# A nanobody against an OmpA family protein, round by round

An aspartate on a helix lay at the heart of this site, its negative charge right beside a hydrophobic patch. The target was an OmpA family protein from Xanthomonadaceae, possibly a single domain of it, and the binder was a nanobody. All the structures and binding outcomes here came from computation, not measurement.

Target sequence: MQAGADSKATLYFEVGSAALPADFETALSGVYHRMQRDPALKARVSGFHDRSGDPAANAELAKQRASVVHDWLIAQGIAAERVSMDKPAETTGDGNANDARRVEVLVE

Starting nanobody: EVQLVESGGGLVQPGRSLTLSCAASGFTVSDKPMGWYRQAPGKQRELVAAIIYERLFYADSVKGRFTISRDNAKNSIYLQMNSLRPEDTALYYCAAIFKDIKKTYWGQGTQVTVSS

The two are predicted to dock like this:
């Protein structure tokens, strides 16, 4: 299955915050629209954190960020069984903290 | 048993205000995403406002006029509706999302009618 432009959305978060960023509706619109067009599609929501600070607190914040995105999709009308959440993950790479504080939504 | 009971609907004149209440039982309102939805005759049900953890969401048509709030002591959520318009006429529902069991619970609804 080849992924289209609406197969993935990424939201970036401010330090210490699970508040949805101001551009979140624009960022999610493609995956949301695709999910609405095709009722067979599912979404997987993954929260990520950087390596700095307390790992347990970071994992909890990443989970909260993913939960807000997950629950927003449900509130918009996507059936709950179509949206799943992954365990929080530490990002790989050079440790750019701004890029690590994110939630990814993958349509599959 | 999870239950949601809406109240506060009624007939009001355009430009007036109304407060809807949703009393929850069987769970703690701060533990679940909750929201207000409405369905006008001949239309699909639409999200009006939601509290998802600590984040508030509003439909564009109600931003600046409606306010959702939560009172943990009363285990309730509210919808303050100001500057009401005839197009706000609808059956208003309270809902709670239980993602662990993939279920949304709904109340029976309370009617709001905005008319001269």
């Amino acid at each position: 299955m080849q992924a289209g432009a609406d197969s993935k959305a990424t939201l970036y978060f401010e330090v210490g915050s699970a508040a949805l960023p101001a551009d979140f509706e624009t960022a999610l619109s493609g995956v949301y629209h695709r999910m609405q067009r095709d009722p067979a599609l599912k979404a997987r929501v993954s929260g990520f954190h950087d390596r700095s600070g307390d790992p347990a607190a970071n994992a909890e914040l990443a989970k909260q960020r993913a939960s807000v995105v997950h629950d927003w999709l449900i509130a918009q009308g996507i059936a709950a069984e179509r949206v799943s959440m992954d365990k929080p993950a530490e990002t790989t790479g050079d440790g750019n903290a701004n890029d690590a504080r994110r939630v990814e939504v993958l349509v599959e | 048993e999870v239950q949601l009971v809406e109240s506060g609907g009624g007939l009001v004149q355009p430009g007036r205000s109304l407060t809807l209440s949703c009393a929850a039982s069987g769970f703690t309102v701060s533990d679940k995403p909750m929201g207000w939805y409405r369905q006008a005759p001949g239309k699909q049900r639409e999200l009006v406002a939601a509290i998802i953890y600590e984040r508030l969401f509003y439909a564009d048509s109600v931003k600046g006029r409606f306010t959702i709030s939560r009172d943990n002591a009363k285990n309730s959520i509210y919808l303050q509706m100001n500057s009401l318009r005839p197009e706000d006429t609808a059956l208003y529902y309270c809902a709670a999302i239980f993602k662990d069991i993939k279920k949304t619970y709904w109340g029976q609804g309370t009617q709001v009618t905005v008319s001269s």

Numbering ran sequentially along each chain, without an antibody scheme, making that aspartate Asp71. The nanobody's CDR2 loop initially faced the target's Leu20, Phe24 and Trp72, CDR1 touched Asp71, and CDR3 reached along the helix and beyond. Each round compared a nanobody variant with the best design so far, the baseline, and substitutions were carried forward only if the variant ranked higher.

## Round 1: P33Y, I52S and K99L

The binder's Pro33, Ile52 and Lys99 all touched the target's Asp71, the lysine through a salt bridge. Replacing them together was predicted to impair binding. No reliable pose emerged, so added bulk, lost hydrophobic surface and lost charge all remained possible causes.

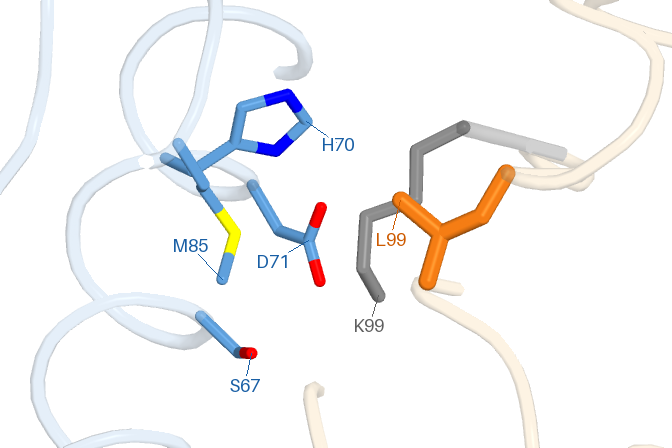
K99L laid onto the baseline pose, with the old side chain gray, the new one orange, and target residues including His70 and Asp71 blue. Here and below, any dashes link polar atoms that lie close in one sampled model; the text counts only contacts that most of the models share.

## Round 2: Y53N, F57Q and K99Y

Alongside Lys99's salt bridge, the binder's Tyr53 hydrogen-bonded to target Asp71, while its Phe57 covered the hydrophobic patch. These substitutions were predicted to diminish binding. The placement became uncertain. Polar glutamine may have suited the patch poorly, but its effect was not isolated.

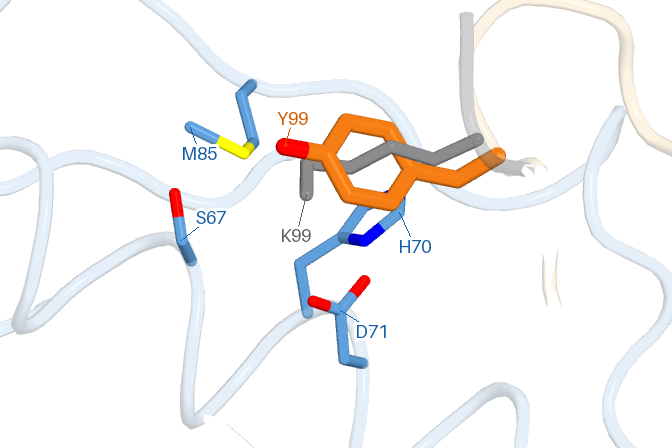
K99Y laid onto the baseline pose, near target His70, Asp71 and Met85.

## Round 3: R55L, I97K and K99H

The binder's Arg55 rested on target Leu20, its Ile97 on target Ile74 and Ala75, and its Lys99 paired with the aspartate. The prediction was impaired binding, without a dependable pose. Putting a charge against nonpolar side chains was one plausible cost among several.

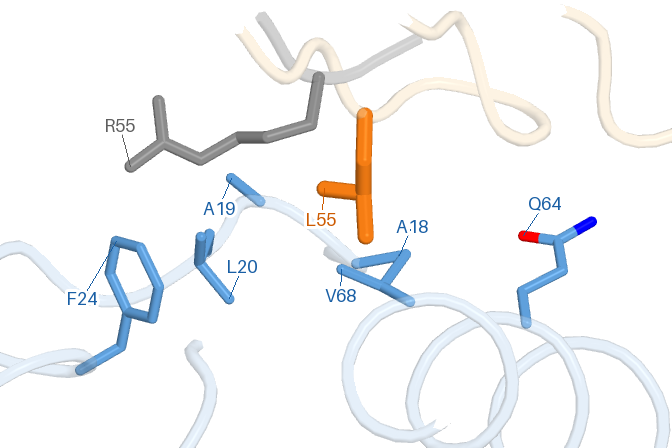
R55L with the target's Ala19, Leu20 and Phe24.

## Round 4: R55K

Here lysine replaced the arginine that lay against target Leu20. Predicted binding was essentially unchanged, so arginine stayed. Lysine made no lasting contact, and the binder's Tyr53 lost its contact with target Ser67 and its hydrogen bond to Asp71. Apparently those interactions contributed little.

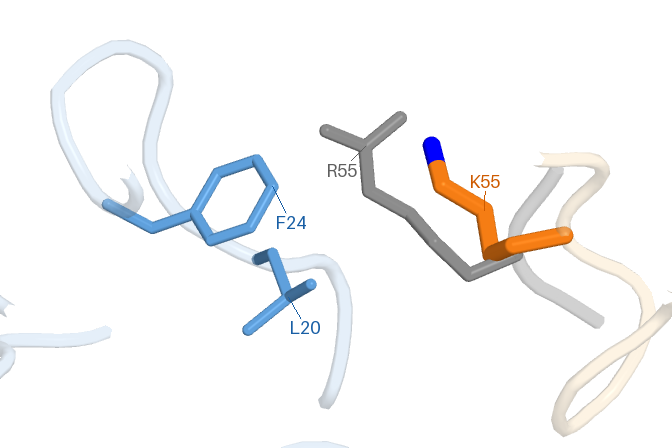
R55K beside target Leu20 and Phe24.

## Round 5: K99Y

What about changing Lys99 alone? Besides its salt bridge, it touched the target's His70 and Met85. Tyrosine was predicted to diminish binding, and the complex was poorly defined. A bulky neutral ring was probably an awkward partner for the aspartate.

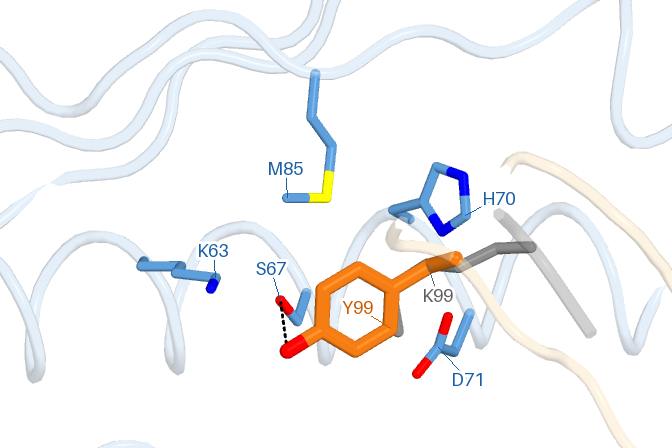
K99Y with target Ser67, His70, Asp71 and Met85.

## Round 6: I97V

This substitution trimmed one carbon from the isoleucine facing target Ile74 and Ala75. It was predicted to impair binding. The new contacts could not be trusted, but valine may have been too short to fill the space against the helix.

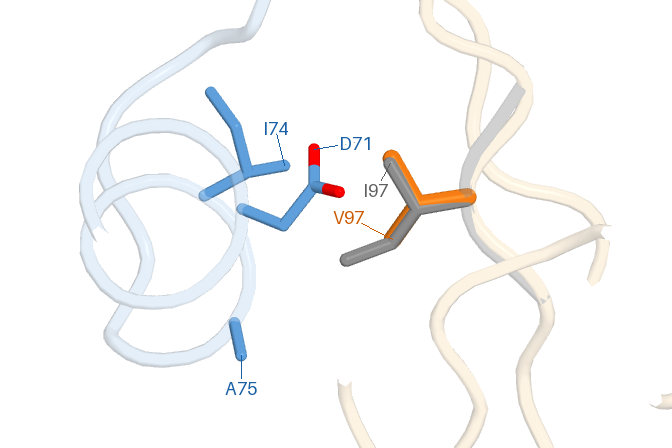
I97V laid onto the baseline pose, beside target Asp71, Ile74 and Ala75.

## Round 7: F57M

The binder's Phe57 lay against target Leu20, Phe24 and Trp72. With methionine there, predicted binding diminished, and no clear pose remained. Methionine is hydrophobic too, but its flexible chain may have cost more to hold in place.

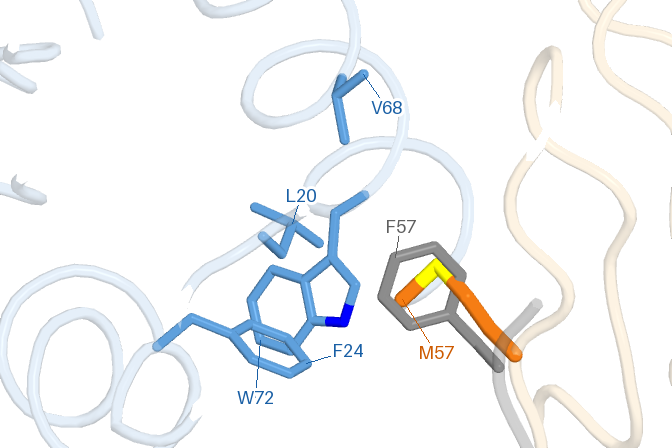
F57M among target Leu20, Phe24 and Trp72.

## Round 8: Y53M, I97T and K103G

The binder's Tyr53 and Ile97 both met the aspartate's helix, whereas its Lys103 only grazed target Ala80. Together, the substitutions were predicted to impair binding. The geometry was unresolved, though a smaller, more polar residue at 97 or a loop loosened by glycine could have contributed.

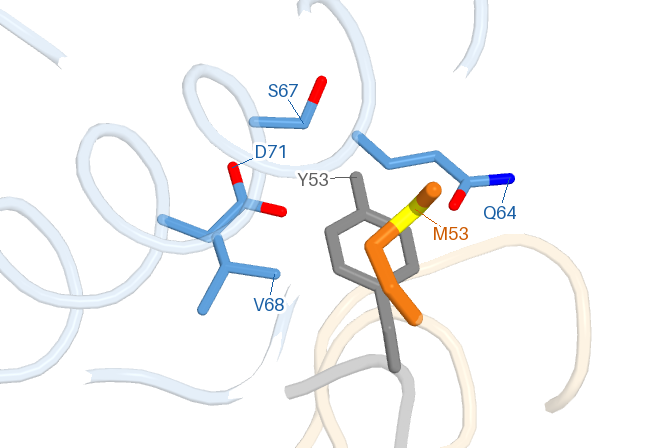
Y53M near target Ser67, Val68 and Asp71.

## Round 9: F57L

Leucine next replaced the ring that covered target Leu20, Phe24 and Trp72. This was predicted to diminish binding, leaving no convincing arrangement. Taken with methionine, it suggested that hydrophobicity alone was insufficient here.

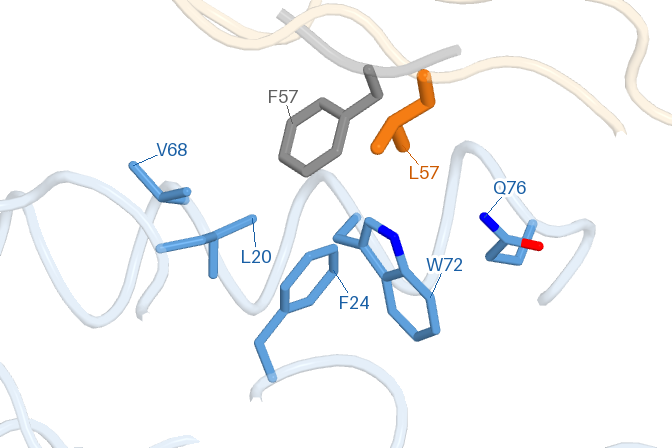
F57L with target Leu20, Phe24, Val68 and Trp72.

## Round 10: P33H

In CDR1, Pro33 sat against the target's Asp71. Histidine was predicted to impair binding, and the nanobody could not be placed reliably. Proline's compact shape, or its restraint on the backbone, may have mattered.

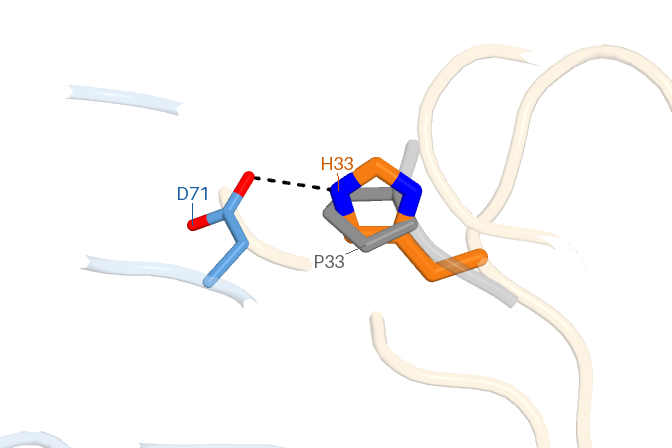
P33H beside target Asp71.

## Round 11: K102H

Farther along CDR3, Lys102 touched target Ala80 and Glu81. Diminished binding was predicted for histidine, with its contacts left uncertain. A shorter, mostly neutral ring perhaps suited the glutamate's surroundings less well than a flexible, positive chain.

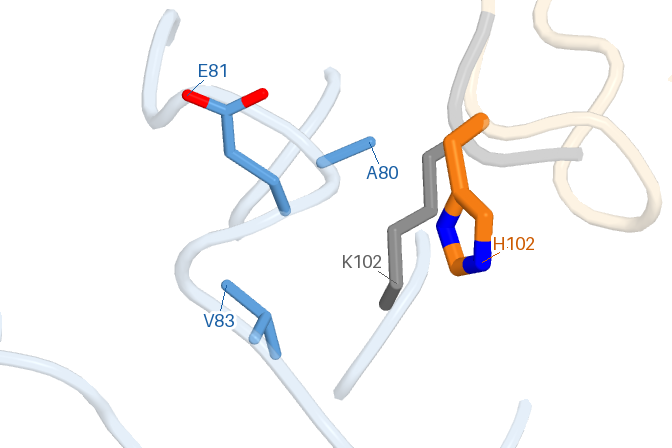
K102H near target Ala80, Glu81 and Val83.

## Round 12: K99Q

Glutamine put a neutral amide where Lys99 had formed its salt bridge with target Asp71. The substitution was predicted to impair binding. No trustworthy pose followed, suggesting that this long polar side chain did not make up for the lost pairing.

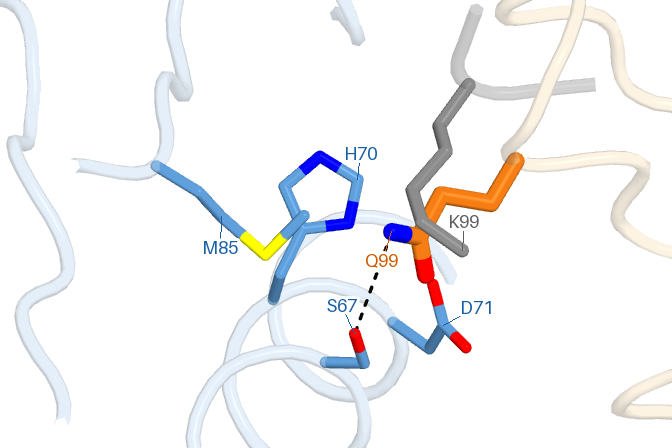
K99Q with target His70, Asp71 and Met85.

## Round 13: Y53P, F57I and K99S

This round changed the binder's Tyr53 and Lys99, both polar partners of target Asp71, along with its Phe57 over the hydrophobic patch. Predicted binding diminished. With no settled pose and several simultaneous changes, the cause remained open.

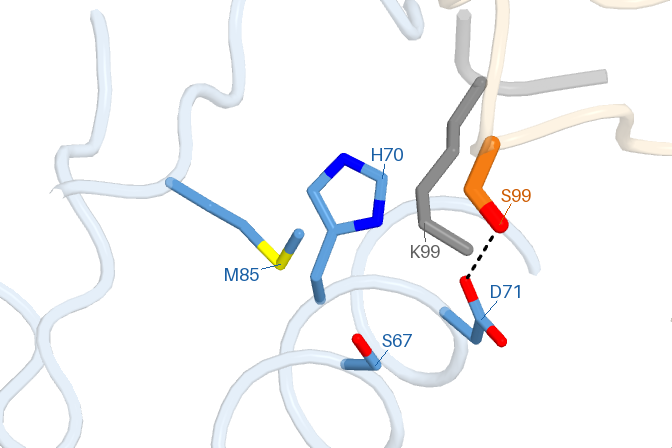
K99S near target Ser67, His70 and Asp71.

## Round 14: F57I

Now isoleucine alone replaced the phenylalanine against target Leu20, Phe24 and Trp72. It was predicted to improve binding and entered the baseline.

Ile57 kept the contacts with target Phe24 and Trp72, and the binder's Arg55 now reached Phe24 too, although CDR3 lost contacts with target Met85 and Glu81. Since leucine and methionine had fared worse, shape was the likely explanation: isoleucine branches next to the backbone and favors an extended strand. In round 13, the accompanying substitutions had apparently masked this benefit.

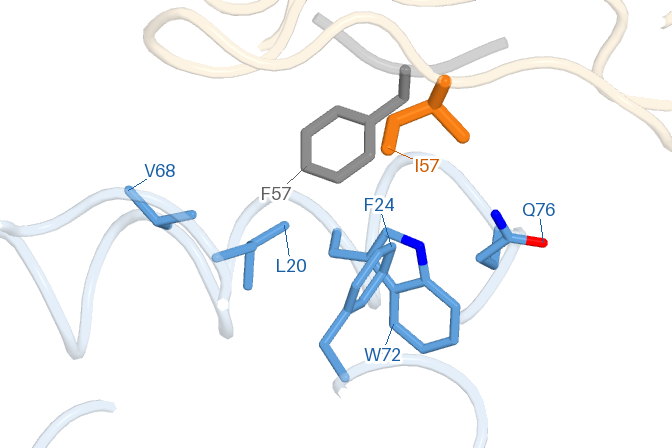
F57I among target Leu20, Phe24 and Trp72.

## Round 15: Y53A

In the new baseline, Tyr53 lay against target Ala18 and Val68. Cutting it back to alanine was predicted to boost binding, and the substitution was kept. Ala53 merely brushed Val68, and the binder's Ile57 lost touch with target Trp72, so the contacts did not explain the gain.

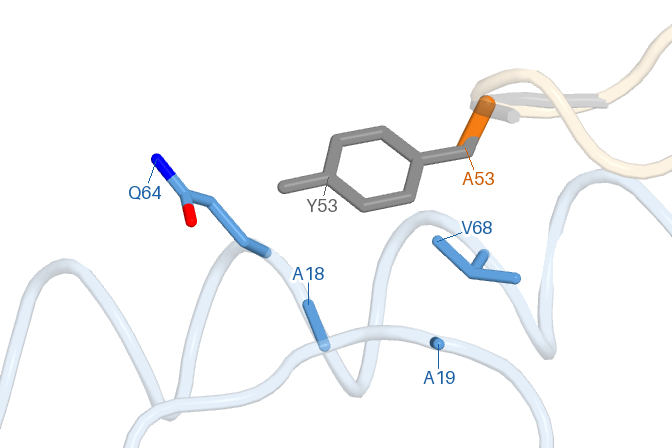
Y53A with target Ala18, Gln64 and Val68.

## Round 16: K102Y

At this stage, the binder's Lys102 touched target Ala80 and hydrogen-bonded to the backbone of target Val83. Tyrosine was predicted to impair binding severely, and no credible pose remained. As with histidine, a rigid ring seemed a poor replacement for lysine's flexible, charged chain.

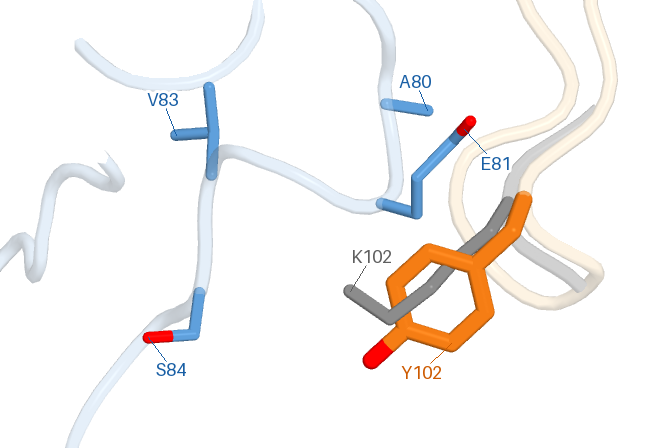
K102Y beside target Ala80, Glu81 and Val83.

## Round 17: R55N, K99T and K103E

The binder's Arg55 touched target Phe24 and hydrogen-bonded to the backbone of target Leu20. Its Lys99 still paired with the aspartate, while its Lys103 had no stable partner. These substitutions were predicted to boost binding greatly, and all joined the baseline.

Asn55 kept the backbone bond and nestled against target Ala19 and Leu20. Thr99 touched target His70 and hydrogen-bonded to Asp71, while Glu103 made no lasting contact. Elsewhere, the binder's Ile52 gained target Val68 and its Ile57 regained Trp72, although its Lys102 lost the backbone bond and its Asp60 approached the target's similarly charged Glu25. Shorter side chains may have let the surfaces fit more closely, but no single substitution could take the credit.

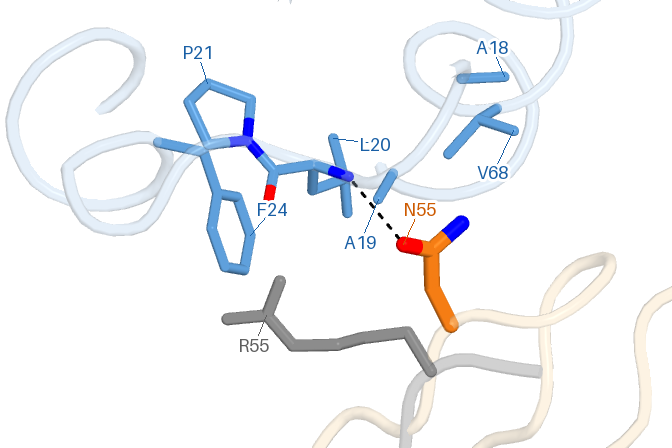
R55N with target Ala19, Leu20 and Phe24.

## Round 18: N55M

Methionine replaced the asparagine that touched target Ala19 and hydrogen-bonded to Leu20's backbone. Predicted binding diminished sharply. Met55 still touched Leu20 but lost both of those interactions. New bonds from the binder's Lys102 to the target backbone, and relief of the like-charge contact, did not compensate. Asparagine's compact, polar fit therefore seemed important.

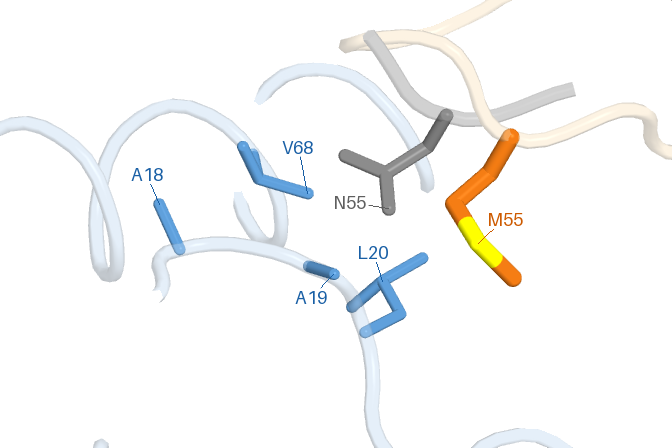
N55M near target Ala18, Ala19 and Leu20.

## Round 19: I52Y

The binder's Ile52 sat among target Val68, Asp71 and Trp72. Tyrosine was predicted to impair binding greatly and was not kept. The pose became unreliable, plausibly because the large ring had too little room against the helix.

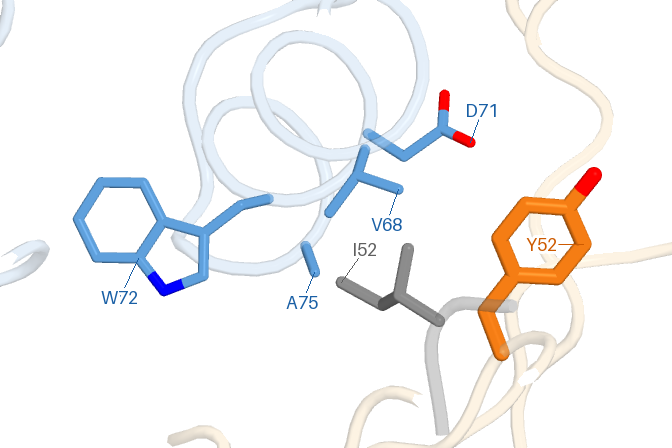
I52Y laid onto the baseline pose, beside target Val68, Asp71 and Trp72.

## What the target wanted

The best design came from round 17 and carried Y53A, R55N, F57I, K99T and K103E. It was predicted to bind far better than the start, with moderate confidence in its modelled interface.

Final nanobody: EVQLVESGGGLVQPGRSLTLSCAASGFTVSDKPMGWYRQAPGKQRELVAAIIAENLIYADSVKGRFTISRDNAKNSIYLQMNSLRPEDTALYYCAAIFTDIKETYWGQGTQVTVSS

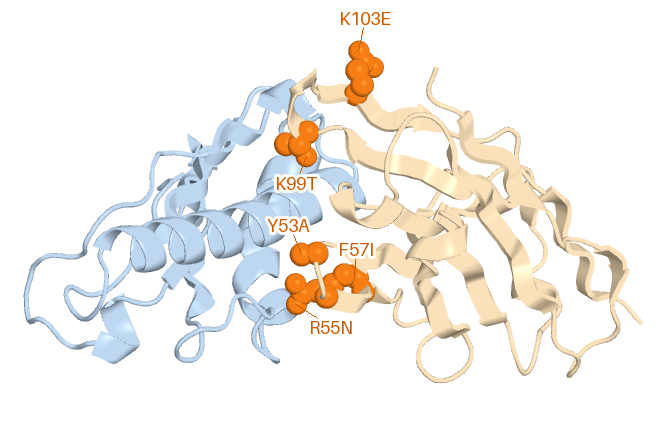
The final complex, with the target pale blue, the binder pale orange, and side chains differing from the start as orange spheres.

The predictions favored isoleucines at binder positions 52, 57 and 97, covering the target's helix and aromatic patch. They favored compact polar partners too: Asn55 for the target's Leu20 backbone and Thr99, tested only in combination, for its Asp71. Proline at binder position 33, alanine at 53 and lysine at 102 completed the pattern. Framework contacts went untested, including Tyr37's hydrogen bond to the backbone of target Ala75 and binder Lys63's salt bridge with target Glu25.

The predictions disfavored aromatic rings at binder positions 33, 52, 99 and 102, methionine at 55 or 57, and glutamine at 99. Even leucine at 57 or valine at 97 carried a predicted cost, suggesting that this surface needed the matching shape as well as the matching chemistry.